Scientist: How does an antibody grip a surface where acidic side chains, which favor water, lie beside hydrophobic ones? That is the problem at this site on YolD, an uncharacterized SPbeta prophage protein from Bacillus subtilis.

The target: MLRDRGTIKWTSMMLPEHLTQLKQDLIDVSKIEKPSLDDQQIEEMDILVSEALEFNKELQFKLFHNGFVENVTGRVHYINFEQQKLHVKDQNDNTVYINMNNIIGVTYND

The starting Fv: VH: QVQLVQSGAEVKKPGASVKVSCKGSGYSFLLHLMHWVRQAPGQRLEWIGEIDPYEGKAKYNQKFKGRVTLTVDISASTAYMELSSLRSEDTAVYYCARRQLLGSRDRVDIWGQGTLVTVSS VL: DVVMTQSPLSLPVTPGEPASISCRSSQSLLDSNGDNLLNWYLQKPGQSPQLLIYGGSNRASGVPDRFSGSGSGTDFTLKISRVEAEDVGVYYCMQILETPATFGQGTKVEIK

Predicted complex (target, then binder):
């Protein structure tokens, strides 16, 4: 591919402090705005979380935080309304804390 | 369709208690806080408290000084507000309202139709 | 408790004209995520409150686009670009950042 290693050559021509700033600029350009969910999307997630709680099903959560989307997979085992978090056990039985307001998508992990 | 349906109007004497029910449908009752709010005639809306249906824990407006008790029956998807030692100034319309936390900005979005409680001799 | 102050308390309007309602809180309503925990409601005569705006500026589902919210922190505004007859009622702001949740005094909008 004609451009496969152009990034390597390009970065080798720059001063270290210029590379740091360019890296940060690329991160900032990659940020997105928080997706807006309609009522139907929220109610569908509501149903999925409720079913997974009842039947101990594994879910894949799509989370929005600070301009980025990340995925967390696990089983909800506790709801903490004071902190506004779901406590999720991942595949390694580690507890991951998910802010309920950050959830932008939920699917079963079949 | 998401909705909250409250029990009917009540007429009580001073010193009695009243228990208002609020049945939720069309959504997962366990995943949402339930607020209780009242409105005396000609007055602003006044927050009574909220209940966490998962833990069964409630927070109360201290104005009511332990006269209010909030409970839930998860299997019936129903929240209850009991107000004891009623006074004439407790005459008001009482509302339940759902607080949505999941997947969006925090908001109180769905309200019951209201329950008029009249306290008179 | 967080004190919510609305202005004006009474707002007679002519249909088709704009309306503006102010809500000021005694402290910032920004949460740790940078979201404003302020809601706007319309209570039509004989009805329960109906959510119009959440988060200071987000229009609730089914609410006409003539309704808009703006502001942040302590100062918030609800605007109706062209008042219609069905917009009559009492408008309330509500903060849900701090316990107890608190409401403004209400703004009665009526046709003059």
């Amino acid at each position: 591919m004609l451009r496969d290693r152009g990034t390597i050559k390009w970065t080798s021509m720059m001063l270290p402090e210029h590379l740091t700033q360019l890296k940060q600029d690329l991160i900032d350009v990659s940020k997105i705005e928080k997706p807006s969910l309609d009522d139907q999307q929220i109610e569908e997630m509501d149903i999925l979380v409720s079913e997974a709680l009842e039947f101990n099903k594994e879910l894949q959560f799509k989370l929005f935080h600070n301009g980025f989307v990340e995925n967390v997979t696990g089983r909800v085992h506790y709801i903490n309304f004071e902190q506004q978090k779901l406590h999720v056990k991942d595949q390694n039985d580690n507890t991951v804390y998910i802010n309920m307001n950050n959830i932008i998508g939920v699917t079963y992990n079949d | 369709q998401v909705q909250l349906v409250q029990s009917g109007a009540e007429v009580k004497k001073p010193g009695a208690s009243v228990k208002v029910s609020c049945k939720g449908s069309g959504y997962s009752f366990l995943l949402h806080l339930m607020h209780w709010v009242r409105q005396a005639p000609g007055q602003r809306l006044e927050w009574i408290g909220e209940i966490d249906p998962y833990e069964g824990k409630a927070k109360y407006n201290q104005k009511f000084k332990g006269r209010v008790t909030l409970t839930v029956d998860i299997s019936a998807s129903t929240a209850y507000m009991e107000l004891s030692s009623l006074r004439s100034e407790d005459t008001a319309v009482y509302y339940c309202a759902r607080r949505q936390l999941l997947g969006s900005r925090d908001r109180v979005d769905i309200w019951g139709q209201g329950t008029l409680v009249t306290v008179s001799s | 408790d967080v004190v919510m102050t609305q202005s004006p308390l009474s707002l007679p309007v002519t249909p088709g004209e704009p309306a503006s309602i102010s809500c000021r809180s005694s402290q910032s309503l920004l949460d740790s995520n940078g979201d404003n925990l302020l809601n706007w409601y319309l209570q039509k005569p004989g009805q329960s409150p109906q959510l119009l705006i959440y988060g200071g500026s987000n229009r609730a589902s089914g609410v006409p686009d003539r309704f808009s919210g703006s502001g942040s922190g302590t100062d918030f505004t609800l605007k109706i670009s062209r008042v219609e007859a069905e917009d009559v009622g009492v408008y309330y702001c509500m903060q849900i950042l701090e316990t107890p949740a608190t409401f403004g005094q209400g703004t009665k909008v009526e046709i003059k």

Colleague: Every structure and binding outcome here is a model's prediction, not a measurement. H: and L: mark the antibody's heavy and light chains, each numbered sequentially; target residues have no prefix. Each variant is built on the running best and compared with it.

Scientist: What does H:S104Y do in CDR-H3?

Colleague: Predicted binding is far weaker. The serine only grazes I42 and N101, and with tyrosine the model finds no reliable pose. The ring may need more room than the loop offers.

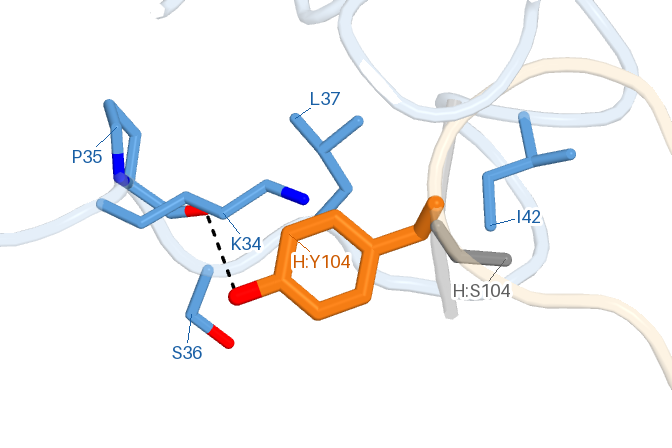
H:S104Y near K34, L37 and I42, with the old side chain gray, the new one orange and target residues blue. Here and below, any dashes link polar atoms that lie close in one sampled model; a bond that most other predictions lack is treated as absent in the text.

Scientist: And H:L31M in CDR-H1?

Colleague: Predicted affinity is higher, making this the running best. Leucine rests against D46, V49, S50 and I79, while methionine keeps D46 and V49. Its flexibility may ease the fit, but the contacts alone don't explain the gain.

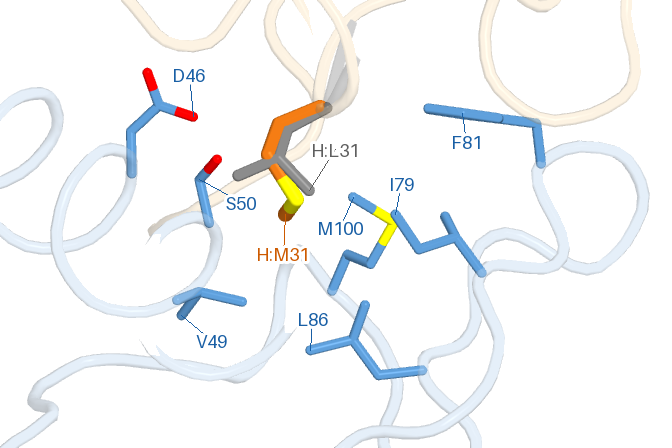
H:L31M beside D46, V49, S50 and I79.

Scientist: What about H:Y54W in CDR-H2?

Colleague: By the model, it is far less likely to bind. Tyrosine lies against L53, Y78, I79 and F81 and hydrogen-bonds to the H77 backbone. Tryptophan is bulkier and lacks the hydroxyl, either of which might explain why the antibody's placement becomes uncertain.

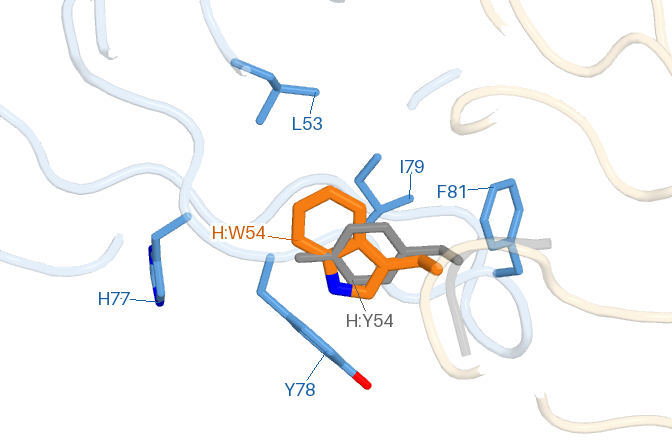
H:Y54W with L53, H77, Y78, I79 and F81.

Scientist: How does H:L30I/H:L101E/H:G103A fare?

Colleague: Predicted affinity is much lower, with no dependable pose. Beforehand, H:L30 is peripheral, H:L101 contacts F81, Q84 and M100, and H:G103 bonds backbone to backbone with M100. Burying glutamate's charge could be costly, though no substitution is isolated.

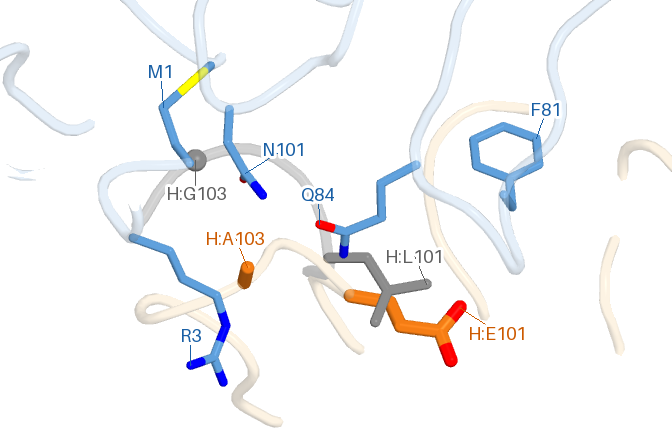
H:G103A and H:L101E with F81, Q84 and N101, the old binder overlaid on the new pose.

Scientist: And H:H32N/H:L101Q?

Colleague: This pair strengthens predicted binding, and both carry forward. Asparagine hydrogen-bonds to D46, where the running best's histidine simply packs. Glutamine gives up leucine's M100 contact but stays against Q84 and bonds to the F81 backbone. That position apparently accepts a neutral polar group, although either substitution could supply the gain.

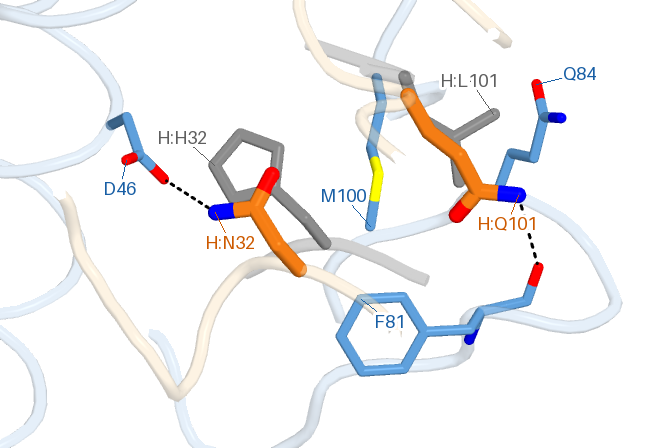
H:H32N/H:L101Q with D46, F81, Q84 and M100.

Scientist: What happens with H:Y54W/H:G103A?

Colleague: Predicted binding is much weaker. The tyrosine has its H77 bond and hydrophobic neighbors, and the glycine lightly brushes I42 and M100; their replacements cannot be placed reliably. The result resembles that of tryptophan alone, leaving alanine's role unclear.

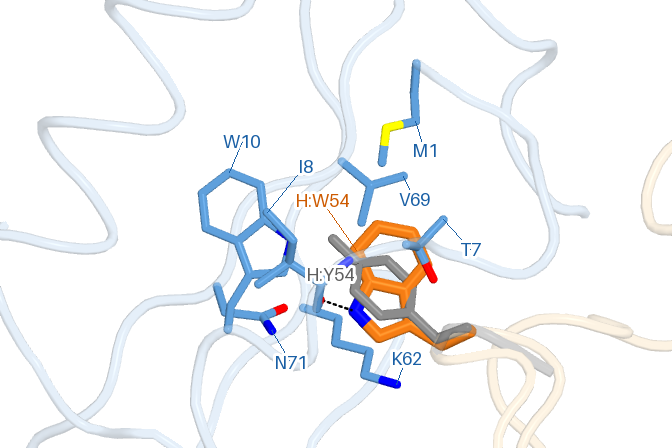
H:Y54W with T7, I8 and W10, the old binder overlaid on the new pose.

Scientist: What about H:Y54F/H:Q100S?

Colleague: Predicted affinity falls sharply. Phenylalanine preserves packing with L53, Y78 and I79 but, lacking the hydroxyl, loses the H77 bond. The shorter serine loses glutamine's bond to E43. Either missing hydrogen bond could matter.

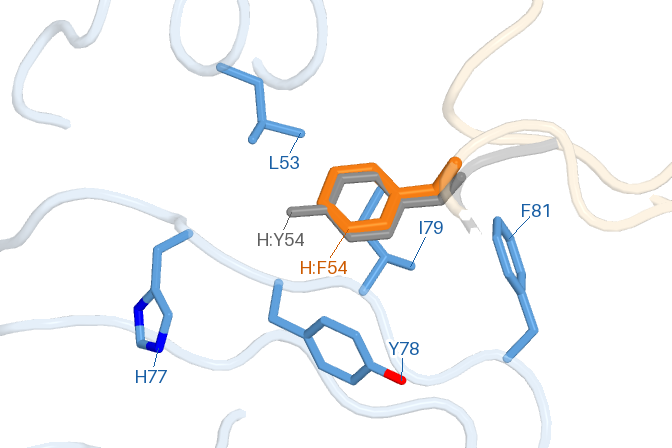
H:Y54F among L53, H77, Y78 and I79.

Scientist: And H:L33D/H:L102F?

Colleague: The model makes binding far less likely and settles on no convincing arrangement. H:L33 covers F81, while H:L102 nestles among I42, M45, D46 and M100. Aspartate plausibly suits an aromatic face poorly, and phenylalanine may crowd its neighbors.

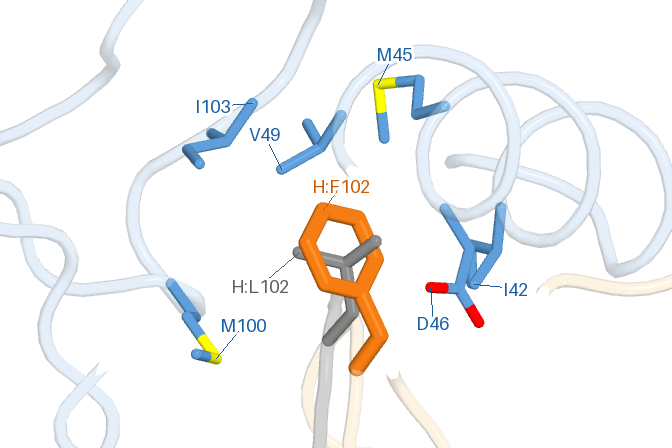
H:L102F with I42, M45, D46 and M100.

Scientist: How does H:M31A/H:Y54L/H:K59H do?

Colleague: Much weaker binding is predicted, and the new contacts are uncertain. The substitutions shorten the side chain against D46, V49 and I79, remove the hydroxyl near H77, and replace the lysine paired with E82 by mostly neutral histidine. Their effects can't be separated.

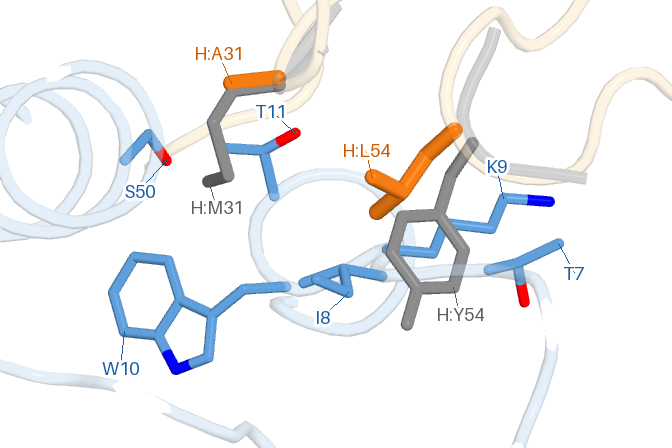
H:Y54L and H:M31A with I8, W10 and S50, the old binder overlaid on the new pose.

Scientist: What of H:S104Y/H:R105Y/L:N33F?

Colleague: Predicted affinity is far lower. In the running best, H:S104 bonds to K34 and the N101 backbone, H:R105 bonds to the L37 backbone and pairs with D39, and L:N33 skims Q84 and N101. The aromatic replacements give no trustworthy pose, perhaps being too bulky for this polar region.

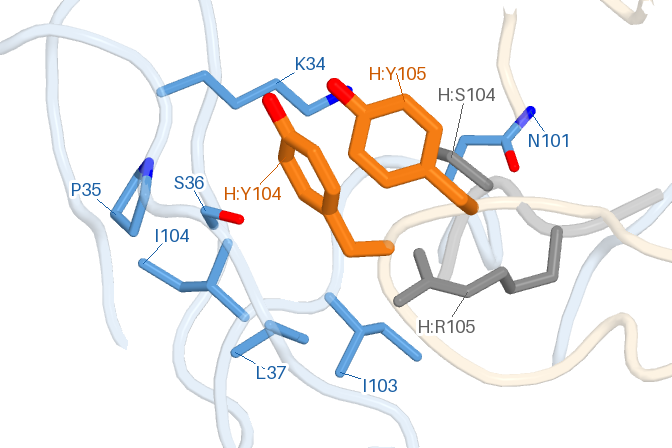
H:S104Y and H:R105Y near K34, L37 and N101.

Scientist: And H:S28A/H:Q100K/H:R105P?

Colleague: It is more likely to bind, by the model, and becomes the running best. Alanine packs against D46 and I47, without serine's hydrogen bonds to D46 and S50. Lysine replaces glutamine's E43 hydrogen bond with salt bridges to E43 and D46, and lies along I42. Proline surrenders arginine's L37, D39 and I42 contacts, while L:N33 gains bonds to Q84 and N99. Charge pairing with the acidic helix may outweigh the losses, but the credit belongs to the set.

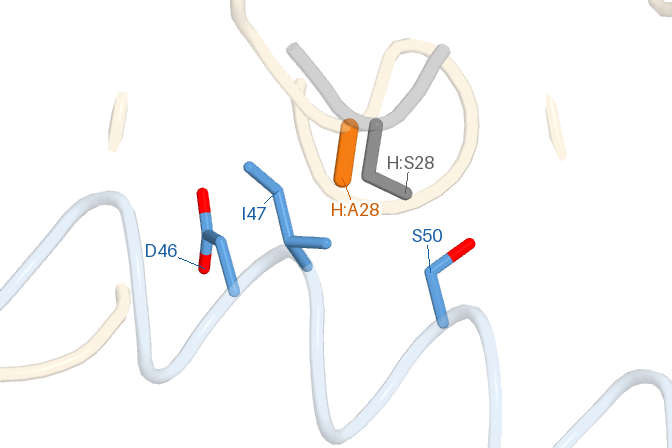
H:S28A beside D46, I47 and S50.

Scientist: What does H:A28S/H:Y54K do?

Colleague: Predicted binding is weaker. Serine recovers its S50 bond but loses alanine's I47 contact. Lysine retains only L53 from tyrosine's partners, and neighboring H:E55 loses Y78. A flexible charged chain probably covers this patch less well than a ring.

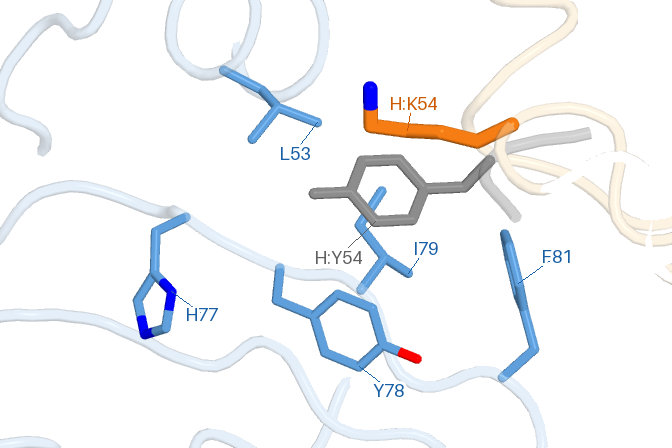
H:Y54K with L53, H77, Y78 and I79.

Scientist: How about H:Y54W/H:G103A/L:D35N?

Colleague: Predicted affinity is lower. Here tryptophan does fit against L53, H77, Y78 and I79, but without the backbone bond, suggesting that bulk is not its only difficulty. Alanine keeps the M100 backbone bond and adds contact with I42; asparagine preserves aspartate's bond to N101.

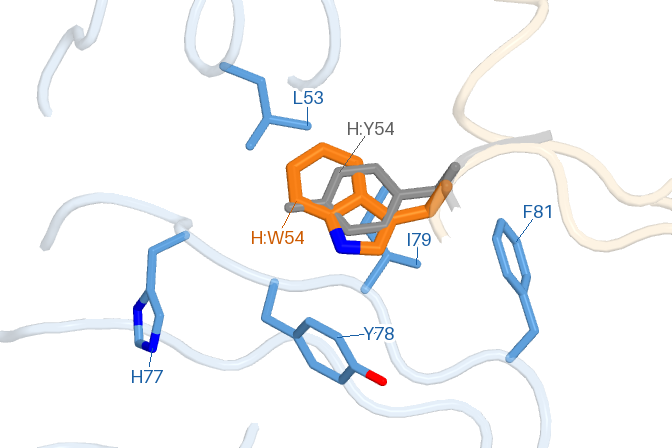
H:Y54W among L53, H77, Y78 and I79.

Scientist: And H:L33Y/H:Y54E/L:N33S?

Colleague: Binding is far less likely, according to the model. H:Y33 still meets F81, but glutamate loses the H77 bond and scarcely reaches the hydrophobic patch, where its charge is probably unwelcome. Serine also drops the light chain's bonds to Q84 and N99.

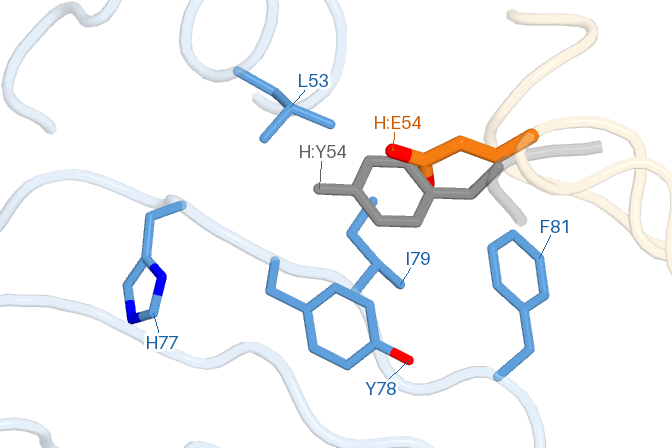
H:Y54E near L53, H77, I79 and F81.

Scientist: Which design is best overall?

Colleague: The one carrying H:S28A/H:L31M/H:H32N/H:Q100K/H:L101Q/H:R105P. Its predicted binding is far stronger than the starting antibody's, and its interface is confidently modelled.

Its sequence: VH: QVQLVQSGAEVKKPGASVKVSCKGSGYAFLMNLMHWVRQAPGQRLEWIGEIDPYEGKAKYNQKFKGRVTLTVDISASTAYMELSSLRSEDTAVYYCARRKQLGSPDRVDIWGQGTLVTVSS VL: DVVMTQSPLSLPVTPGEPASISCRSSQSLLDSNGDNLLNWYLQKPGQSPQLLIYGGSNRASGVPDRFSGSGSGTDFTLKISRVEAEDVGVYYCMQILETPATFGQGTKVEIK

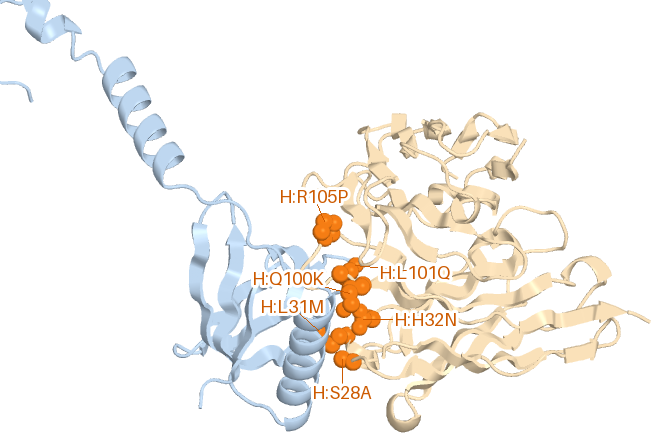
The final complex, with the target pale blue, the binder pale orange and side chains that differ from the start as orange spheres.

Scientist: So what does this target want from a binder?

Colleague: The predictions favor positive charges and hydrogen-bond donors facing E43 and D46, supplied by H:R98, H:K100 and H:N32. Around them they favor nonpolar packing: H:A28 against I47, H:M31 against V49, H:L33 against F81 and H:L102 against M45. H:Y54 combines a ring for the L53, Y78 and I79 patch with a hydroxyl for the H77 backbone; every variant replacing it has lower predicted affinity. H:Q101 and H:G103 also engage the target's backbone, and H:K59 pairs with E82.

They disfavor tyrosine at H:104. Less certainly, because those substitutions come in combinations, they disfavor acids at H:33, H:54 and H:101, and added aromatic bulk at H:102.